Q: An arginine sits on a helix at this site, beside a hydrophobic patch and a strand. What protein is it part of?

A: The target is a pyridoxal-phosphate dependent enzyme from Streptosporangiaceae.

Q: The target sequence is: MTPDYVVTGAGTGATSATLGQWIRTHEVRCRVVVADPENSAYFPGWTLDVPDYATGMPSRIEGAGRPRVEPGFRGDLVDLVVPVPDAASVAAARRLREVTGLPVGGSSGTALWATLELIDRMRARGETGTVVSLIGDAADRHLTTVHADAWATERGLDPARHTSRLREVFGPVGG

The starting minibinder, 71 residues long, is: SSTVSIVIVIDDDDDGNSSIIIAIRISPPGSPPVFEDVDDDDDDEVVTFTIPLREDGDFVPVPVVVIRRRR

A model of the two together, with the target as the first chain:
């Protein structure tokens, strides 16, 4: 069964472009949603229709977002871009680890947060359907970055402000 | 108020890498959870639990199915 929305991050833009083209080729009703970390060029570039948009600030989230819209990003194949605060990405990555036991990266948190915002918007407007989120990979290297308080503090990130919202969706695991 | 169902799919490879996909379904109020595509007779390891979800000032239990596929 085809989902109503697919959420993915964008690095080069290849994943969203591939999904968007596949949807058109198969004439299915599915919307492509890009989860974009703050300071990435994709959200403002897509919103303003500026295909070479560039930002002045690098993202603190590895693996998603770019300081300049890359040529492979096909904004015409993307139905929505959801901007995500870096602190929310960190909080979401930590919550995913609590639920799955897996040390996912910051870009995984970016995708989850955008997915939850999309779910909130759909529920607020009475929309039903299925959202599939491509969360990405877990690796031990993330234990020293997004899962470490010292790393977050050094970068001015306060994930605690987002923790209560994540617990509303993913409450305590197990009995 | 909508009914929400969550499926988390974890694919482990032989190199110790894991990838994750999450599917969330919003169904009409009073609908049963939609997990009919979950096949528990496969080689997959399936874990089921519930989590609270905020709805109109209350918490409702949301079923979550975690499917862990072997390498």
């Amino acid at each position: 069964m085809t989902p109503d929305y697919v959420v993915t991050g964008a690095g080069t833009g290849a994943t969203s472009a591939t999904l968007g083209q596949w949807i058109r080729t198969h004439e299915v009703r599915c919307r492509v949603v890009v989860a974009d970390p703050e300071n990435s060029a994709y959200f403002p570039g897509w919103t303003l229709d500026v295909p070479d948009y560039a930002t002045g600030m690098p993202s603190r989230i590895e693996g998603a977002g770019r300081p300049r819209v890359e040529p492979g990003f096909r904004g015409d194949l993307v139905d929505l871009v959801v901007p995500v605060p870096d602190a929310a990405s960190v909080a979401a990555a930590r919550r995913l680890r609590e639920v799955t036991g897996l040390p996912v990266g910051g870009s995984s948190g970016t995708a989850l947060w955008a997915t939850l915002e999309l779910i909130d918007r759909m529920r607020a407007r009475g929309e039903t359907g299925t959202v599939v989120s491509l969360i990405g990979d877990a690796a031990d290297r993330h234990l020293t970055t997004v899962h470490a308080d010292a790393w977050a503090t050094e970068r001015g990130l306060d994930p605690a402000r987002h923790t209560s919202r994540l617990r509303e969706v993913f409450g305590p695991v197990g009995g | 108020s909508s009914t929400v169902s969550i499926v988390i799919v974890i694919d482990d490879d032989d190199d110790g890498n894991s990838s994750i996909i999450i599917a969330i379904r919003i169904s009409p109020p009073g609908s049963p959870p939609v997990f009919e595509d979950v096949d528990d007779d496969d080689d997959d390891e399936v874990v089921t639990f519930t989590i609270p979800l905020r709805e109109d000032g209350d918490f409702v239990p949301v079923p979550v199915v975690v499917i862990r596929r072997r390498r």

How do they meet?

A: All structures and outcomes here are computed predictions, untested by experiment. The binder's second strand forms backbone hydrogen bonds along target residues G129 to A138. Its isoleucines lie against target L102, I119 and I135, while binder E55 pairs with that arginine, target R123.

Q: What does I20L/L53K do in round 1?

A: It is predicted to be neutral, so the starting design stays. Leucine at binder position 20 keeps the backbone bonds and the contacts with target L102 and I135, and adds V104. Lysine at 53 gives up target V169, and the salt bridge to target R123 disappears. Gains and losses may cancel.

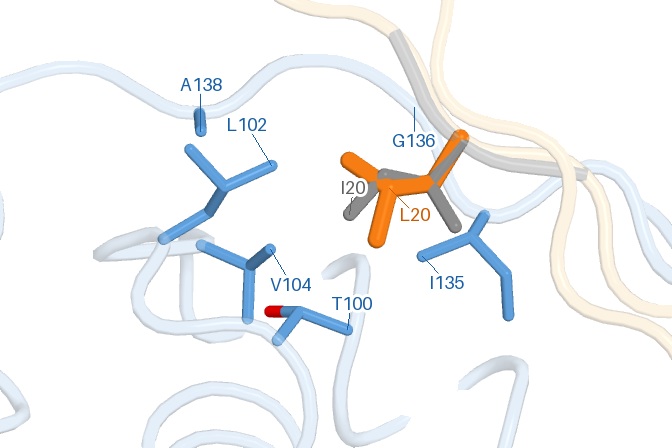
I20L near target L102, V104 and I135, with the old side chain gray, the new one orange and target residues blue. Dashes in these pictures mark polar contacts in a single prediction; the text follows the consensus of the predictions, so the two can differ.

Q: And S2H/I10F/I22M/R54K in round 2?

A: Predicted binding is far weaker, and the variant cannot be placed reliably on the target. Beforehand, binder I10 rests on target T100 and L102, binder I22 on target I135, and binder R54 pairs with target E168. Reshaping those hydrophobic side chains might spoil the fit, but no substitution can be singled out.

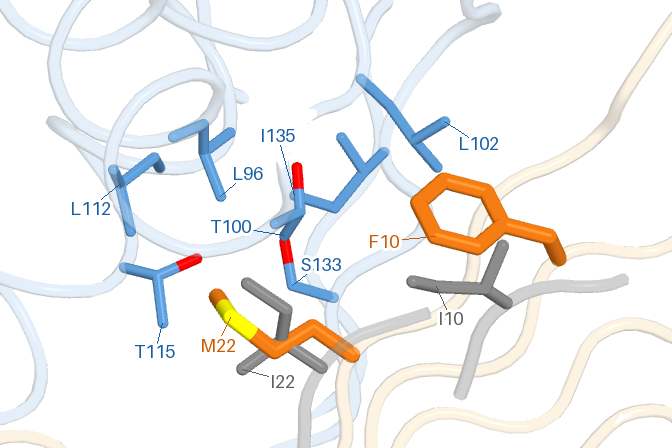
I22M and I10F, with target T100, L102, S133 and I135.

Q: How does I21V/F49K fare in round 3?

A: It is predicted to bind better and becomes the best design so far. On the third strand, binder K49 replaces an aromatic contact with target V99 by a hydrogen bond to its backbone. The smaller V21 only grazes target L134, and binder S2 gains a hydrogen bond to target R123. The new polar contacts may outweigh the lost packing.

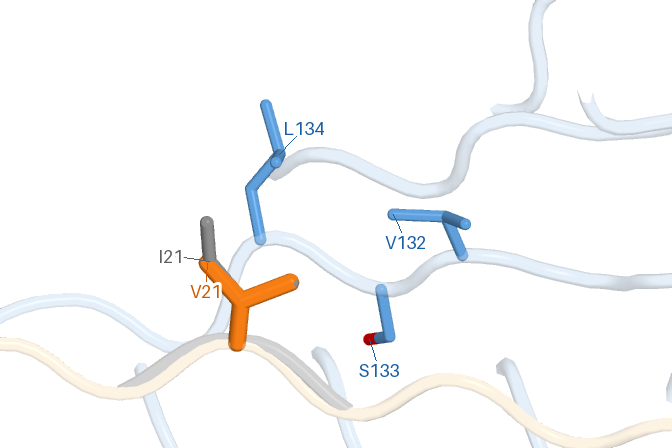
I21V beside target V132, S133 and L134.

Q: What about R25T/F59V in round 4?

A: Predicted binding is about the same, and neither is kept. Binder T25 forms a hydrogen bond to target T130, which the arginine only brushes, while V59 loses the phenylalanine's contact with target E168.

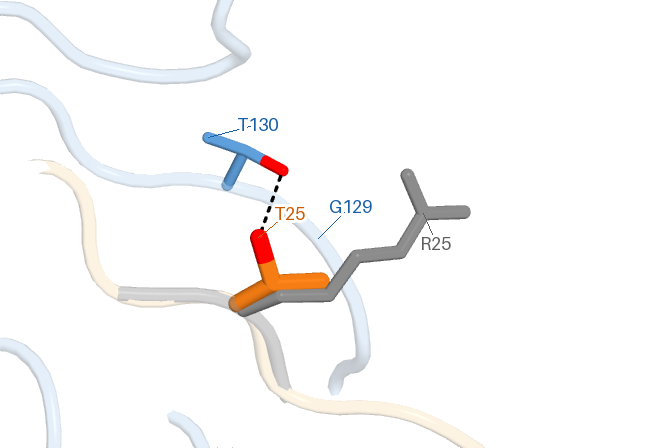
R25T beside target G129 and T130.

Q: Round 5 brings S2L/S19P/E55V. What happens?

A: The set is predicted to weaken binding and is dropped. Binder V55 loses the salt bridge to target R123, and L2 trades a hydrogen bond to that arginine for contact with target G126. Binder position 19 remains peripheral, though proline, lacking a backbone NH, may disturb the pairing strand.

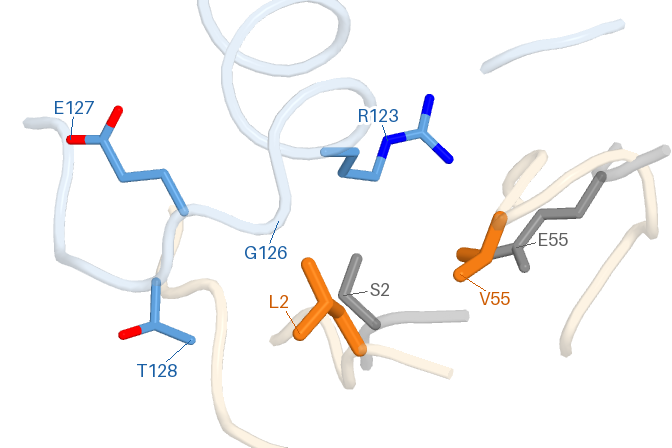
S2L and E55V, with target R123, G126, E127 and T128.

Q: And I8P/R25H/R54S/R68Y in round 6?

A: This variant is predicted to bind far worse, with no dependable bound arrangement. Proline may disrupt the first strand where binder I8 meets target T100, and serine cannot reproduce binder R54's salt bridge with target E168. Their separate effects are unknown.

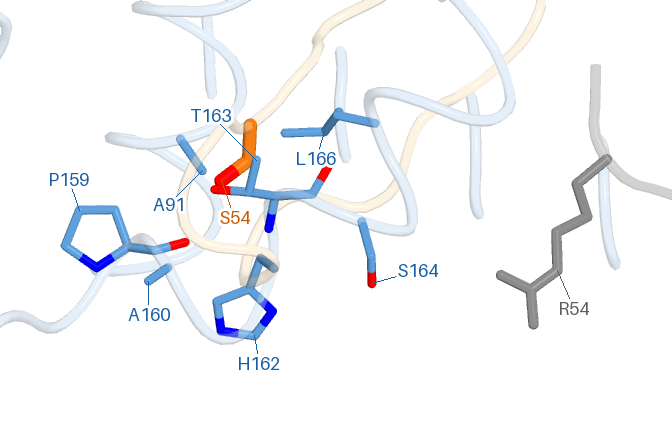
R54S laid onto the earlier design's pose, with target H162, T163, S164 and L166.

Q: What comes of A23F/S27T/E55L/V60I in round 7?

A: It is predicted to strengthen binding, and all four carry forward. Binder F23 covers target V132, which alanine scarcely reaches. L55 loses the salt bridge but still lies against target R123, plausibly because arginine's long stem offers a hydrophobic surface. Binder T27 and I60 make only glancing contacts.

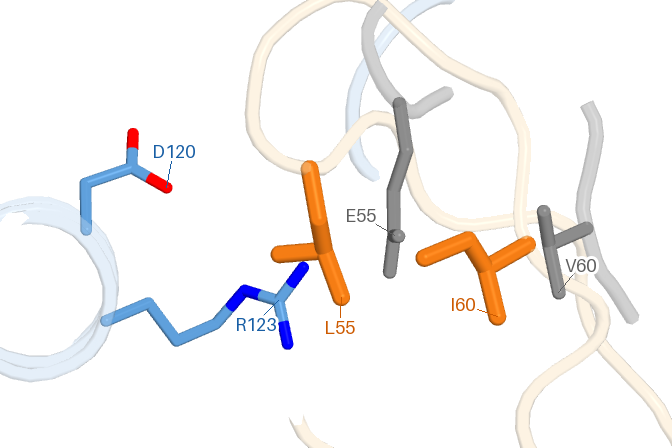
E55L and V60I near target D120 and R123.

Q: How about R25T/I26L/E36V/F59L in round 8?

A: The combination is predicted to be neutral and is set aside. Binder L26 keeps isoleucine's contacts with target I119, M122 and T128. Binder T25 gains a hydrogen bond to target T130 as V36 loses one, perhaps an even trade, and L59 settles against target E168.

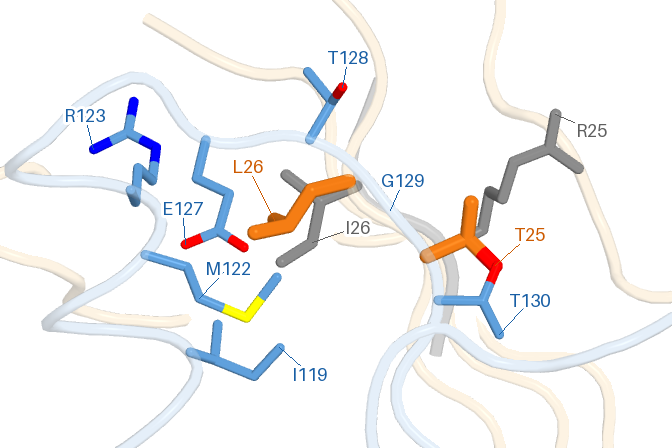
I26L and R25T, with target I119, M122, T128 and T130.

Q: What does I8H/S19Y/F23I/I26H do in round 9?

A: It is predicted to be strongly deleterious, leaving no trustworthy model of the complex. Polar histidines replace binder I8, against target T100, and binder I26, against target I119 and M122. They probably suit those surfaces poorly, although the other substitutions may contribute.

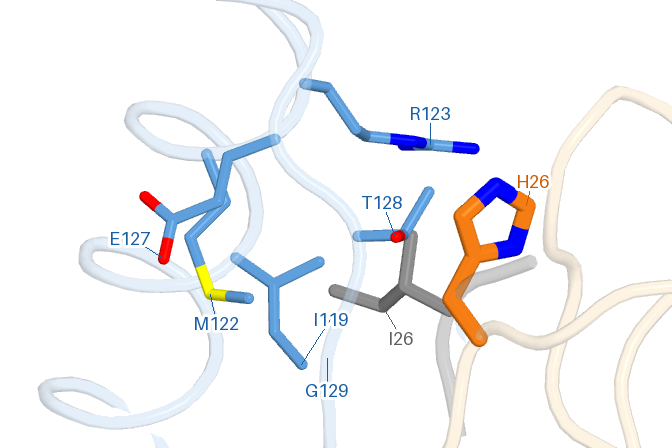
I26H with target I119, M122, R123 and T128.

Q: And S19V/F23M/E36R/F59V in round 10?

A: Predicted binding is weaker, so the round 7 design stands. Binder M23 still reaches target V132 and adds T130, but R36 loses glutamate's hydrogen bond to target T130. Binder V21 and I24 also lose packing against the target strand, suggesting a looser fit. Positions 19 and 59 remain marginal.

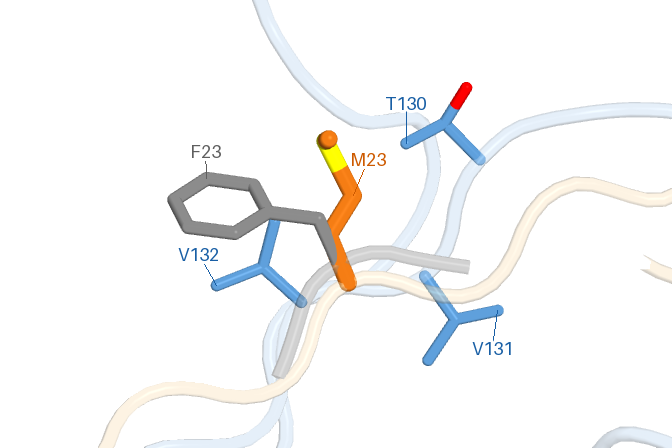
F23M beside target T130, V131 and V132.

Q: Round 11 is S2Q/L53K. How does it compare?

A: It is predicted to bind worse and is discarded. Binder Q2 adds hydrogen bonds to the backbone of target G126 and E127. However, K53 abandons leucine's contacts with target V169 and F170 and puts a positive charge near target R123. Repulsion is plausible, but would depend on context, since L53K is also part of neutral round 1.

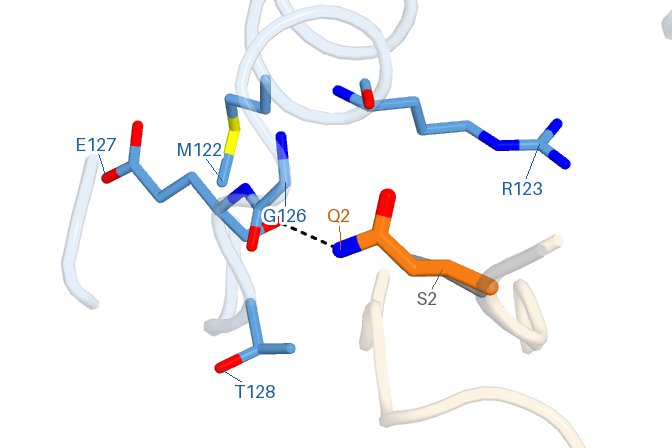
S2Q with target R123, G126 and E127.

Q: What about I20L/I24Q in round 12?

A: The pair is predicted to weaken binding greatly, and no reliable placement emerges. Because I20L is tolerated in round 1, suspicion falls on I24Q. Binder I24 lies against target I119 and V131, where glutamine's amide would probably lack hydrogen-bond partners.

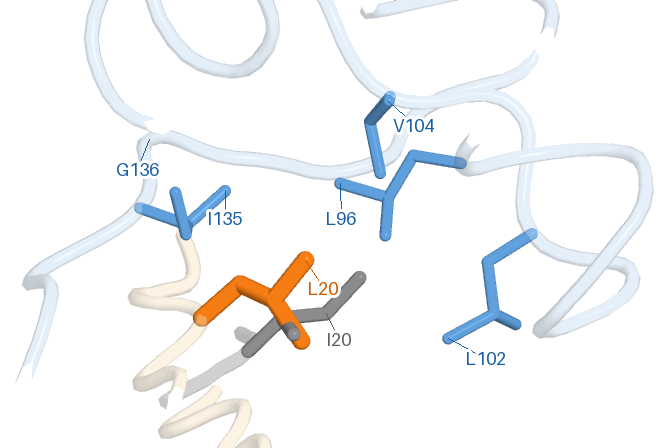
I20L with target L96, L102, V104 and I135.

Q: How does I26L/E36V/V66I fare in round 13?

A: It is predicted to be beneficial and becomes the best design so far. On the fourth strand, binder I66 reaches target V99, where the shorter valine has no lasting contact. L26 preserves its contacts, and V36 loses the hydrogen bond to target T130. Those two also appear in neutral round 8, which points toward V66I without isolating it.

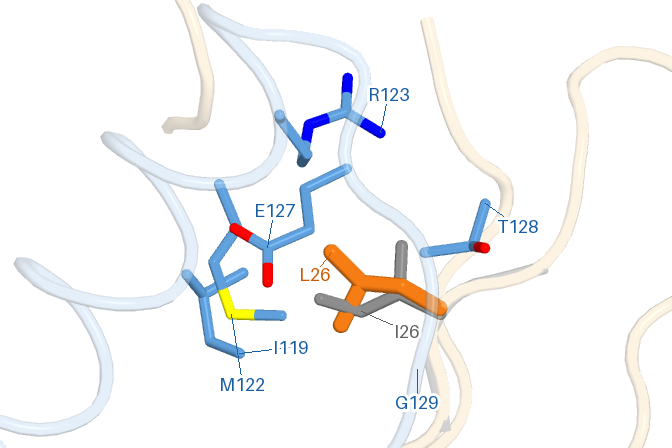
I26L with target I119, M122, T128 and G129.

Q: And F23I/L53I/L55V/I66V in round 14?

A: Predicted binding is much weaker, so none is kept. Binder V55 loses leucine's contacts with target I119 and R123, and V66 loses target V99. Binder I23 still meets target V132, and I53 gains target V169, so the shortened side chains at 55 and 66 are the likelier cause.

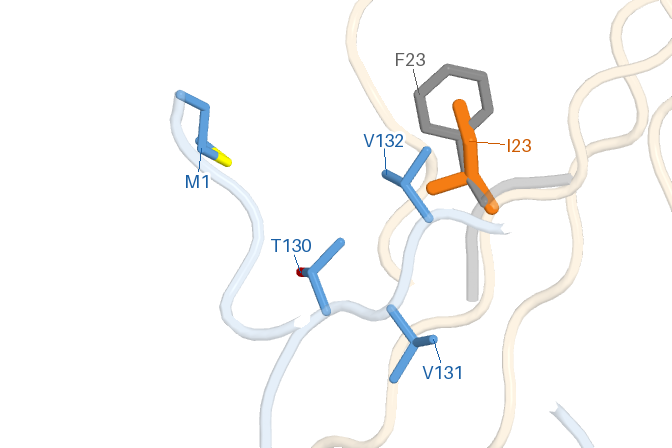
F23I with target M1, T130, V131 and V132.

Q: What does S2L/D40V/F59L/V65R do in round 15?

A: It is predicted to bind better, and all four are kept. Binder L2 retains serine's backbone hydrogen bond to target R123 and now nestles against target R123, G126, E127 and T128. L59 only skims target E168, and contacts explain no effect of V40 or R65. Leucine's added packing may help, although S2L also belongs to the losing set in round 5.

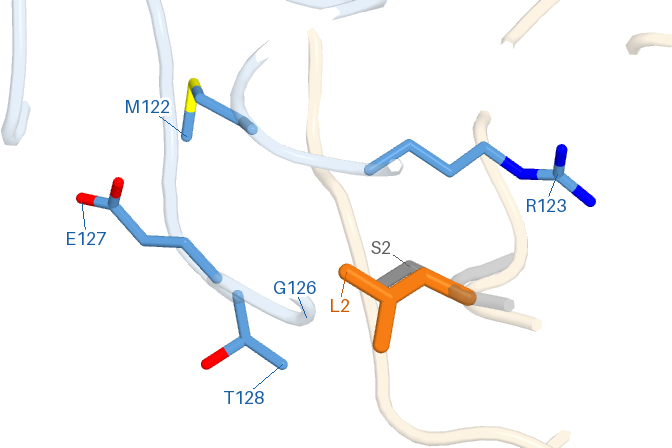
S2L with target R123, G126, E127 and T128.

Q: Which design is best overall?

A: The round 15 design, which is predicted to bind far better than the start. It carries S2L/I21V/A23F/I26L/S27T/E36V/D40V/F49K/E55L/F59L/V60I/V65R/V66I.

Its sequence is: SLTVSIVIVIDDDDDGNSSIVIFIRLTPPGSPPVFVDVDVDDDDEVVTKTIPLRLDGDLIPVPVRIIRRRR

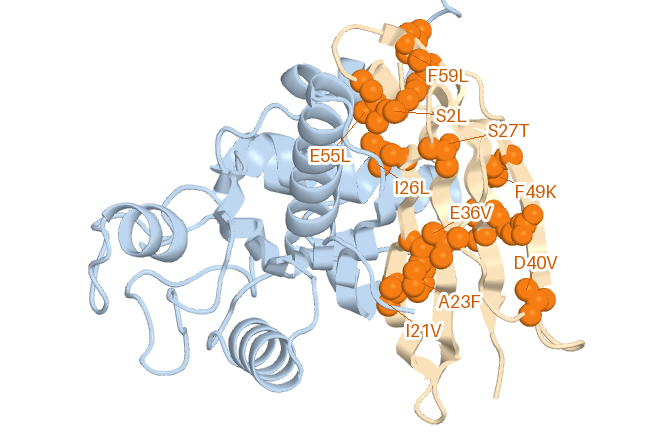
The final complex, target pale blue and binder pale orange, with side chains that differ from the start as orange spheres.

Q: What does this target want from a binder?

A: The predictions favor a strand, binder positions 18 to 26, that pairs with the target's backbone and presents hydrophobic side chains. That means isoleucine or leucine at 20 and 26, isoleucine at 22 and 24, and phenylalanine at 23 over target V132. Alongside it, binder I8, I10 and I66 cover the patch at target V99, T100 and L102. Around target R123, they favor binder leucines at 2 and 55 and isoleucine at 60, with binder D58 supplying a salt bridge.

They disfavor polar residues at binder positions 8, 24 and 26, proline in the contacting strands, shortening 55 and 66 to valine, and positive charge close to target R123. Every round changes several residues, so each of these preferences is an inference.